# Designing a minibinder for a Pseudonocardia acyl dehydratase

The binder covers a largely helical surface of an acyl dehydratase from Pseudonocardia, where nonpolar side chains lie among charged and polar ones, bordered by strands and loops. It is a 74-residue minibinder that meets this target through its first and third helices.

Target sequence: MEHTLYADEVTAGMPVPVFALPLTPQRLVMEAASNRDFAPIHHDAEFARQTGAPTMYANTMLVQAMFDATLRQWMGLGGRLRMLDISMRSFSCAGEVLACEGRVEQVRTEGAESLADVELWATAGGRRSVTGRATVVLPRDRPGRPG

Starting binder sequence: GNGEQEKKDATKESSEAYLLFFKFLHALDEGDKDKILEAFDKFMDKADEVEEKYPGFKQIRYTDSFKNMAIALL

This is the structural model for those sequences.
């Protein structure tokens, strides 16, 4: 992450590169517990099945952090997240790979800021388990000599 | 900007920490001990920096939790 994505490099339809994480039971249990989410659906596979999921699954905090990281990797050092809104469409379960990606819907200006609106989604187990949208602020001016 | 600018800066820098955390998890999957230690150090240094610069931010973001997880996984 040594780059910066500038507003003039972004156009509608531009992909946000995929960022993926294997969802091992250890990672799901440890992330939930470390974030003080002790709900059994995140660490007890039988309990999760009894409530309708295929097995234990990722909590919202892990998914939000994954999209945040996905956008940061894409933007590099210079951009920032202004808004992120996600919808949990289905379960992102233990044993699956959570793959986050997106596409730029539009680039716009708001006052002095250059913005990109981004469609987001994640797949797990071949299903689009999460959908979302974000707005990011992208820098316009490169550092150093005048451009 | 006072509180609002600090919140924007904290959000930007915490997302850098989150990316480094997931890159540490990727390094664990690859299994190269030198790369794992390097990724661990980069993540921990950034997370410590964020927590020192934006102490109120810990109540909103998960850097402390991910530090605990990284230590346990190492």
């Amino acid at each position: 992450m040594e780059h910066t994505l500038y507003a003039d490099e972004v156009t509608a339809g531009m992909p946000v590169p995929v960022f993926a994480l294997p969802l091992t039971p250890q990672r799901l249990v440890m992330e939930a517990a470390s974030n003080r989410d002790f709900a059994p659906i995140h660490h007890d596979a039988e309990f999760a099945r009894q409530t309708g999921a295929p097995t234990m699954y990722a909590n919202t905090m892990l998914v939000q952090a994954m999209f945040d990281a996905t956008l940061r990797q894409w933007m590099g050092l210079g951009g920032r997240l202004r808004m992120l809104d996600i919808s949990m469409r289905s379960f992102s379960c233990a044993g699956e790979v959570l793959a986050c990606e997106g596409r730029v819907e539009q680039v716009r200006t708001e006052g002095a800021e250059s913005l990109a609106d981004v469609e987001l989604w994640a797949t797990a187990g071949g299903r689009r388990s999460v959908t979302g949208r974000a707005t990011v602020v992208l820098p316009r001016d490169r550092p150093g000599r005048p451009g | 900007g006072n509180g609002e600018q600090e919140k924007k800066d904290a959000t930007k820098e915490s997302s850098e920490a989150y990316l480094l955390f997931f890159k540490f998890l990727h390094a664990l999957d690859e299994g190269d001990k030198d790369k794992i230690l390097e990724a661990f150090d980069k993540f921990m240094d950034k997370a410590d920096e964020v927590e020192e610069k934006y102490p109120g931010f810990k109540q909103i973001r998960y850097t402390d939790s991910f530090k605990n997880m990284a230590i346990a996984l190492l």

Every structure and binding outcome described here is computed, not measured. Each mutant is made from the template, the best design so far, and compared with it.

## Helix 1 and the surface around target F19 and R72

What does E16N do in the binder's first helix?

Result: Predicted affinity is essentially unchanged. Binder E16 rests against target M1 and R72, whereas the shorter, neutral asparagine hydrogen-bonds to R72. Binder L19 also loses touch with M1. The gain and losses may offset each other, and the template keeps E16.

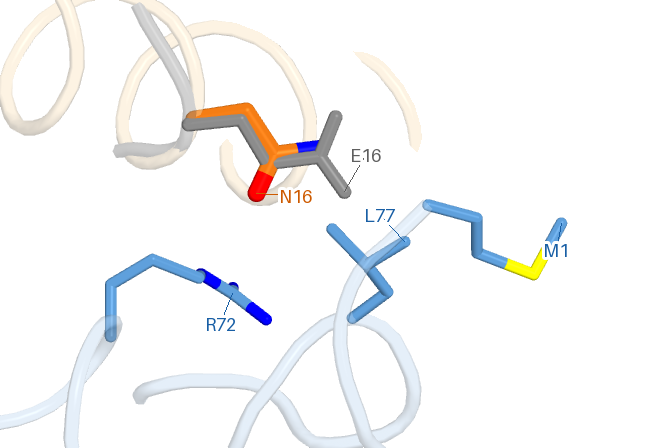
E16N is shown near target M1, R72 and L77, with the old side chain gray, the new one orange and target residues blue, as in all close-ups. Each close-up shows one of several predicted models, with close polar atoms joined by dashes; only those that persist from model to model count as bonds in the text.

What happens when K8N and F22M are made together?

Result: Predicted affinity decreases sharply, and the mutant cannot be placed reliably on the target. In the template, binder K8 lies against the similarly charged target R80, while binder F22 nestles among target F19, L21, L62, A65, M66 and A69. A flexible methionine may fill that nonpolar pocket less well than a flat ring, but the two substitutions cannot be separated. Neither is kept.

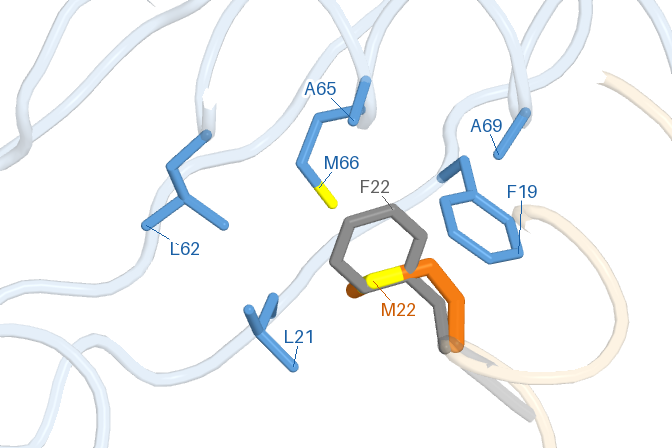
F22M, laid onto the template's pose, is shown among target F19, L21, L62, A65, M66 and A69.

How does the binder respond to F22W alone?

Result: There is a large decrease in predicted affinity, with no dependable model of the complex. Tryptophan is aromatic like phenylalanine, but bulkier and with a polar NH. The pocket probably selects for shape as well as nonpolar character, so F22 stays.

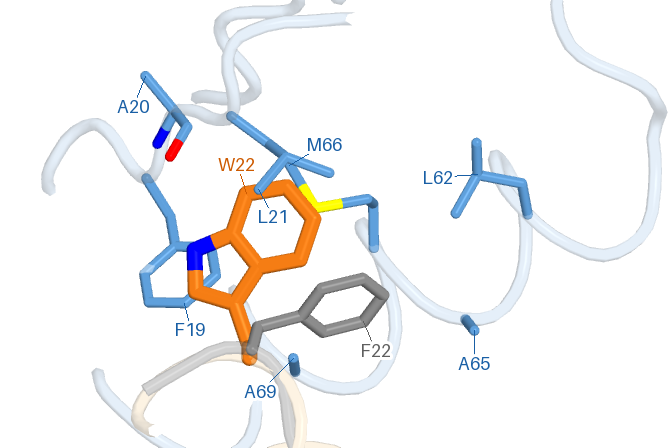
F22W is overlaid on the template's pose beside target F19, A20, L21, L62, A65, M66 and A69.

What is the effect of pairing F22L with D29R?

Result: Predicted affinity decreases steeply, and the binding arrangement becomes uncertain. Leucine offers the pocket less surface than phenylalanine. Meanwhile, binder D29 forms a salt bridge with target R27 in the template, and arginine would put like charges together there. Either substitution could be responsible, and both are dropped.

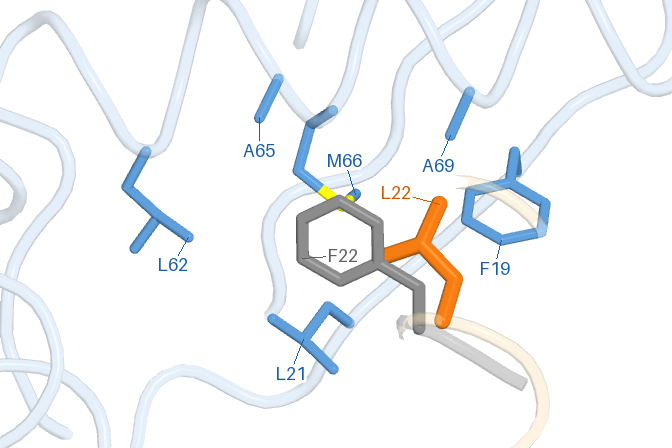
F22L is set onto the template's pose among target F19, L21, L62, A65, M66 and A69.

What follows from L19R, one turn before binder F22?

Result: The mutant shows a large decrease in predicted affinity and has no trustworthy placement. Binder L19 touches target M1, F19, A69, R72 and Q73. Arginine would bring a positive charge into this partly nonpolar patch, close to R72, which plausibly explains the loss. L19 remains.

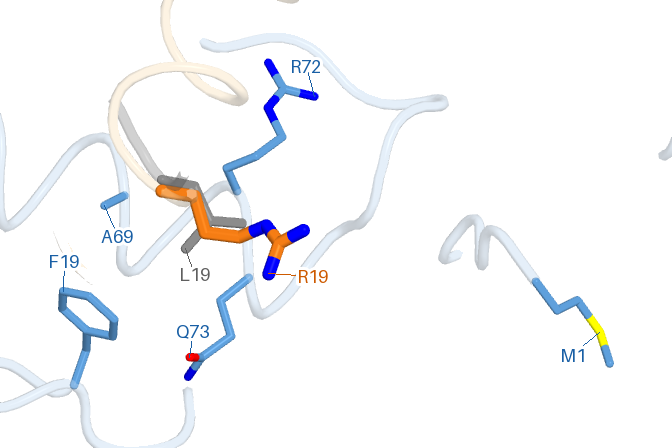
L19R is shown with target M1, F19, A69, R72 and Q73.

What does S15P do to the design?

Result: Predicted affinity decreases greatly, leaving the binder's position unresolved. Binder S15 hydrogen-bonds to target R72. Proline lacks both the serine hydroxyl and the backbone NH that a helix uses for its own hydrogen bonds, so it may disturb contact and helix alike. S15 is retained.

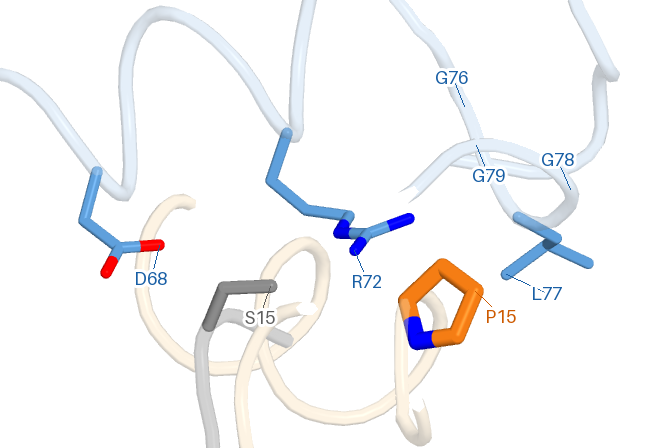
S15P is laid onto the template's pose near target D68, R72 and the G76–G79 stretch.

## Helix 3 and its neighbors at the interface

How do D29E in helix 1 and Y62V in helix 3 fare together?

Result: A large decrease in predicted affinity follows, without a reliable bound structure. Glutamate keeps the charge that binder D29 presents to target R27, but lengthens its reach. Valine removes the ring that binder Y62 lays against target N35 and M61, and is less suited to a helix. The cost cannot be assigned to either one, and the template stands.

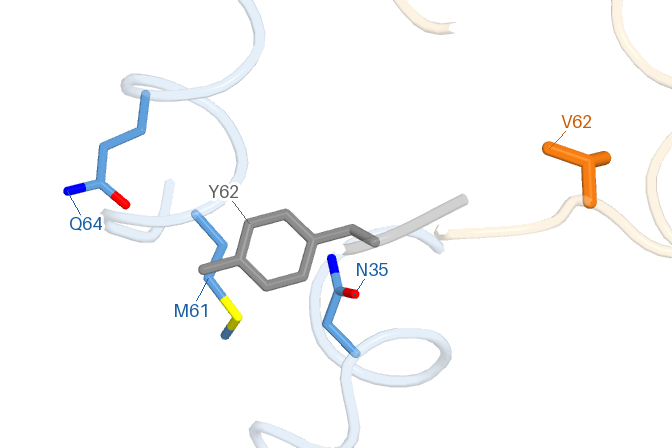
Y62V is overlaid on the template's pose near target N35, M61 and Q64.

What happens when F22L is combined with L73F?

Result: Predicted affinity again decreases sharply, and no convincing complex emerges. Binder L73 sits against target Q26 and M30, where phenylalanine might be too bulky. However, F22L also shrinks the side chain in the nonpolar pocket and appears in the earlier pair with D29R, so this says little about L73F itself. Both are discarded.

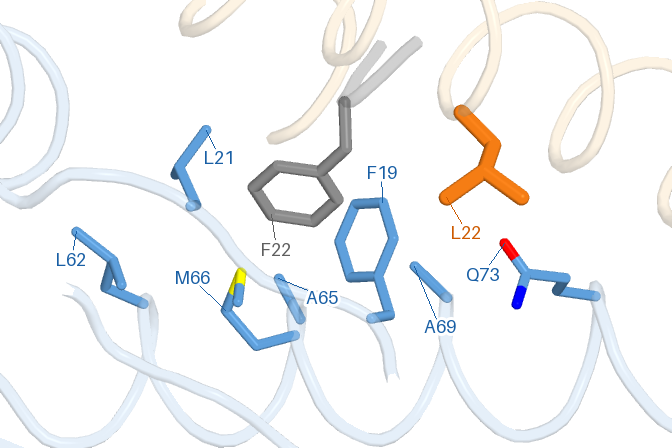
F22L is shown among target F19, L21, L62, A65, M66, A69 and Q73.

What comes of F66T in helix 3?

Result: The decrease in predicted affinity is large, and the mutant has no well-defined position on the target. Binder F66 touches target A65, which also borders the F22 pocket. A small, polar, branched threonine probably covers this spot poorly and may weaken the binder's own helix packing. F66 stays.

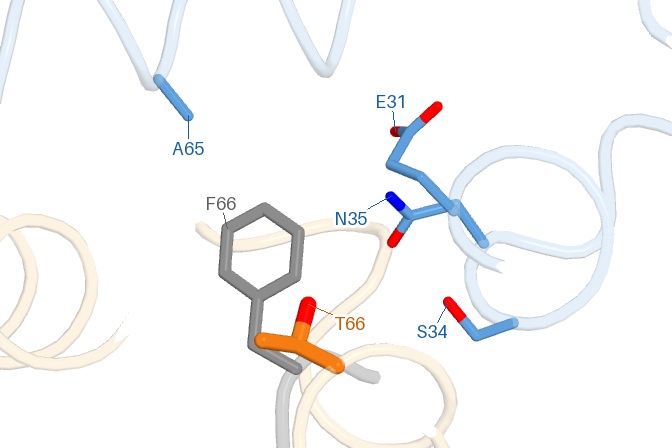
F66T is set onto the template's pose near target E31, S34, N35 and A65.

What do the adjacent substitutions T63I and D64E do?

Result: Predicted affinity increases greatly, and this mutant becomes the template. Neither binder position makes steady contact with the target before or after, so direct contacts do not explain the gain. Isoleucine and glutamate generally suit helices better than threonine and aspartate, and may steady helix 3, though neither can be credited alone. In the new template, binder S15 hydrogen-bonds to target D68 and rests against R72.

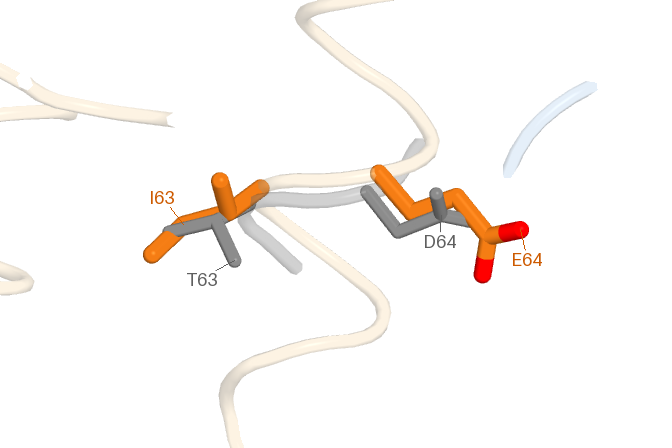
T63I and D64E are shown with no target residue close enough to be drawn.

## Helix 1 from target D68 to R27

With I63 and E64 in place, what does Y18R do?

Result: Predicted affinity holds about level. Binder Y18 leans on target D68, whereas arginine forms a salt bridge with D68 and touches target A65. Binder S15 also exchanges its packing against target R72 for a hydrogen bond. An exposed salt bridge competes with water, which may be why it brings no clear advantage. The template keeps Y18.

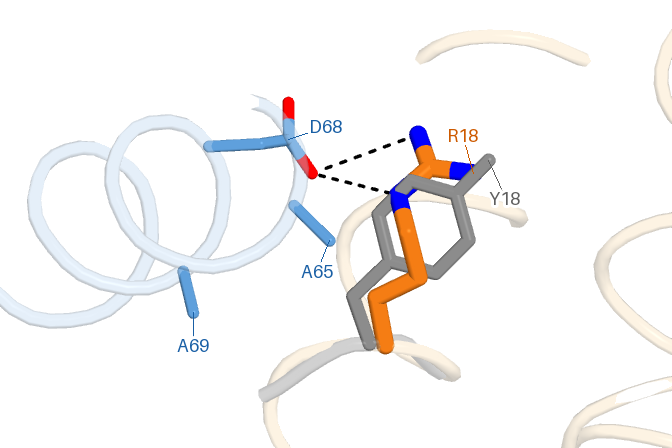
Y18R is shown beside target A65, D68 and A69.

What is the outcome of L19Y together with L25F?

Result: Predicted affinity decreases. Binder Y19 touches the same target residues as the leucine it replaces, and binder K23 gains contact with target F19. Binder F25 still meets target L21 and R27, but the hydrogen bond from its backbone to R27 is gone. Larger rings may shift the helix enough to break that bond, although either substitution could carry the cost. Neither is adopted.

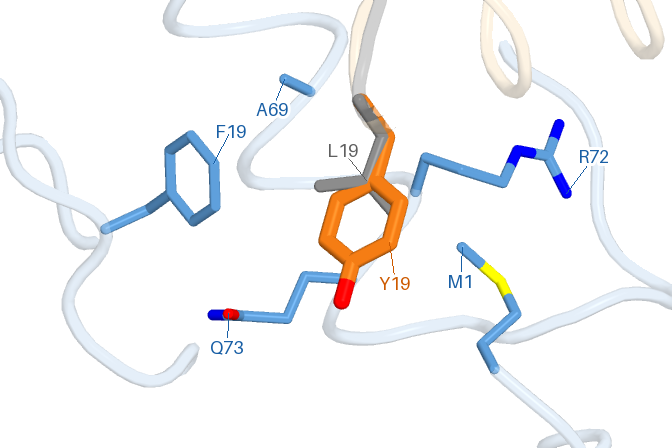
L19Y is shown with target M1, F19, A69, R72 and Q73.

How does the pair S15L and L25I perform?

Result: Predicted affinity decreases by a wide margin, and the complex can no longer be modelled with confidence. Leucine at binder position 15 cannot make serine's hydrogen bond to target D68, and adds bulk beside R72. Isoleucine changes the shape presented to target L21 and R27. This pair cannot show how much each matters, and the template is unchanged.

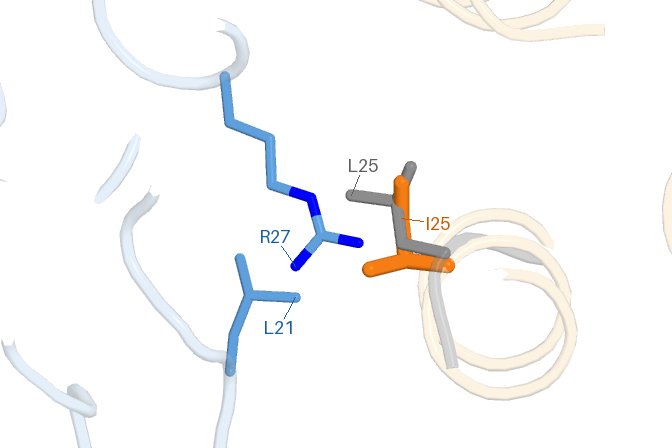
L25I is laid onto the template's pose beside target L21 and R27.

What does L25I do by itself?

Result: Even alone, it brings a large decrease in predicted affinity. Binder I25 still touches target L21 and R27, and binder S65 gains packing against target N35, but the backbone of position 25 loses its hydrogen bond to R27, as it does with phenylalanine. Leucine's shape seems to allow an approach that the other two hinder. L25I could thus account for the preceding result without S15L, and L25 stays.

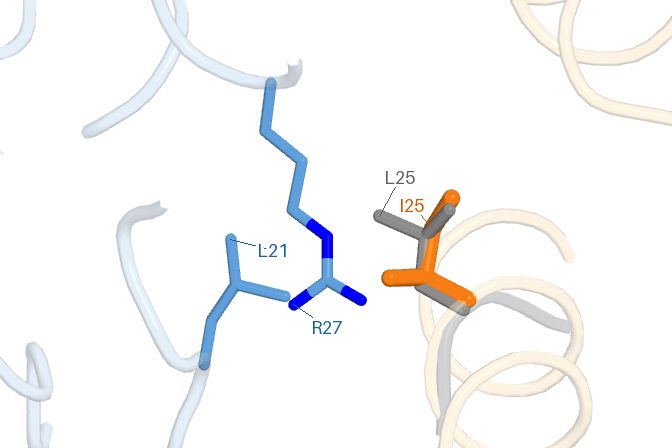
L25I is shown next to target L21 and R27.

## The outer edges and the central pocket

What happens with K12P in helix 1 and N68I in helix 3?

Result: Predicted affinity hardly changes. Binder K12 hydrogen-bonds to the backbone of target L77 and touches G78, whereas proline only grazes R72. Binder N68 has no steady partner, and isoleucine just brushes target S34. Binder Y18 gains contact with target A65, while binder K8 leaves target R80, removing both their packing and their like-charge proximity. Either this edge contributes little or the effects cancel. The template keeps K12 and N68.

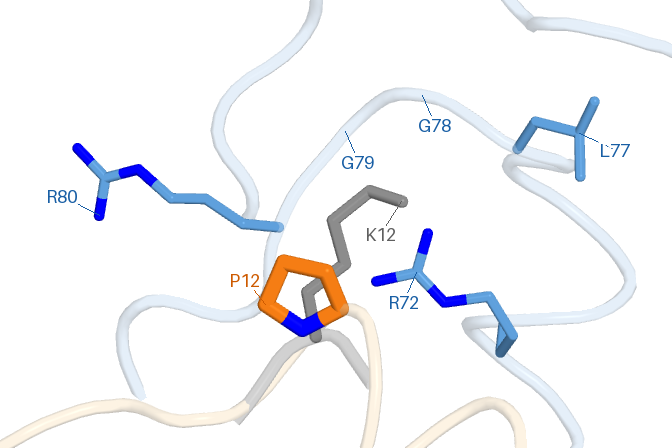
K12P is shown near target R72, L77, G78, G79 and R80.

How does F22N fare in this template?

Result: Predicted affinity decreases drastically, and no reliable binding arrangement is found. Asparagine would leave much of the pocket between target F19, L21, L62 and M66 empty, and offer a polar amide to nonpolar walls. Together with the other mutants at position 22, this suggests a close fit to phenylalanine, which is retained.

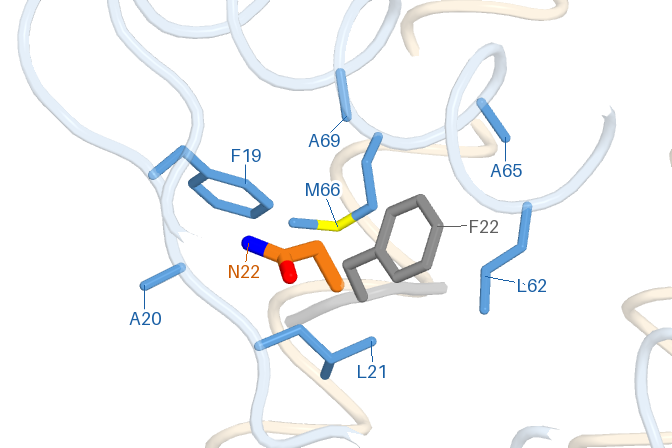
F22N is overlaid on the template's pose among target F19, A20, L21, L62, A65, M66 and A69.

What does S65A do in the binder's third helix?

Result: Predicted affinity increases, and S65A joins the template. Binder S65 touches target S34 and hydrogen-bonds to its backbone and to N35. Alanine gives up those bonds and simply sits against both residues. Its strong preference for helices, and having no hydroxyl to strip of water, may outweigh the lost bonds.

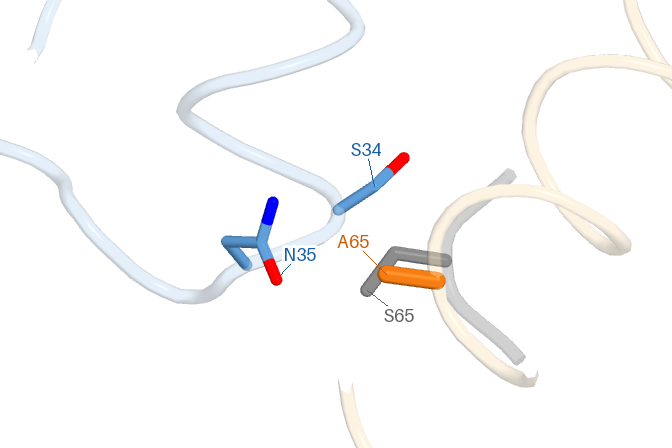
S65A is shown beside target S34 and N35.

## What this target wants from a binder

The best design carries T63I, D64E and S65A. Its predicted affinity is far higher than that of the starting binder, and its interface is modelled with confidence.

Final binder sequence: GNGEQEKKDATKESSEAYLLFFKFLHALDEGDKDKILEAFDKFMDKADEVEEKYPGFKQIRYIEAFKNMAIALL

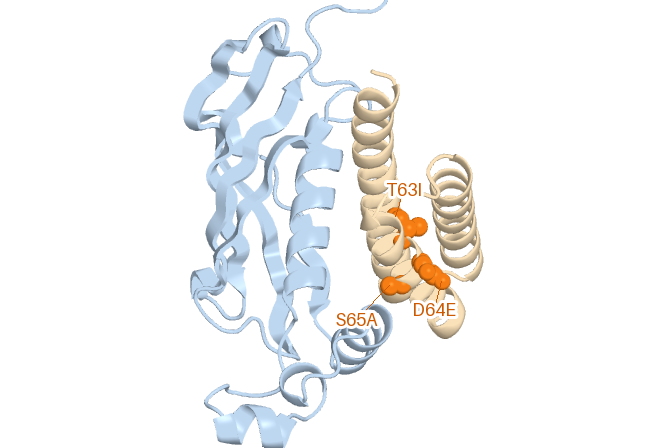
The whole final complex is shown with the target pale blue, the binder pale orange and the side chains that differ from the start as orange spheres.

The predictions favor a closely fitted nonpolar center: binder F22 in the pocket formed by target F19, L21, L62, A65, M66 and A69, with L19 and F66 alongside. They also favor leucine at binder position 25, with its backbone hydrogen-bonded to target R27, and the small, polar S15 near target D68 and R72.

In helix 3, they favor a small alanine at binder position 65, facing target S34 and N35, and the pair I63 and E64, which makes no steady target contact. Binder D29, Y62 and L73 are reasonable to keep, though each is changed only alongside another substitution. The interface contacts of binder H26 and M69 remain untested.

Binder positions 16 and 18 appear more forgiving, as do 12 and 68 when changed together. The predictions argue against resizing F22 or making it polar, and against arginine at 19, proline at 15, isoleucine at 25 and threonine at 66. A new salt bridge or hydrogen bond does not by itself ensure higher predicted affinity on this surface.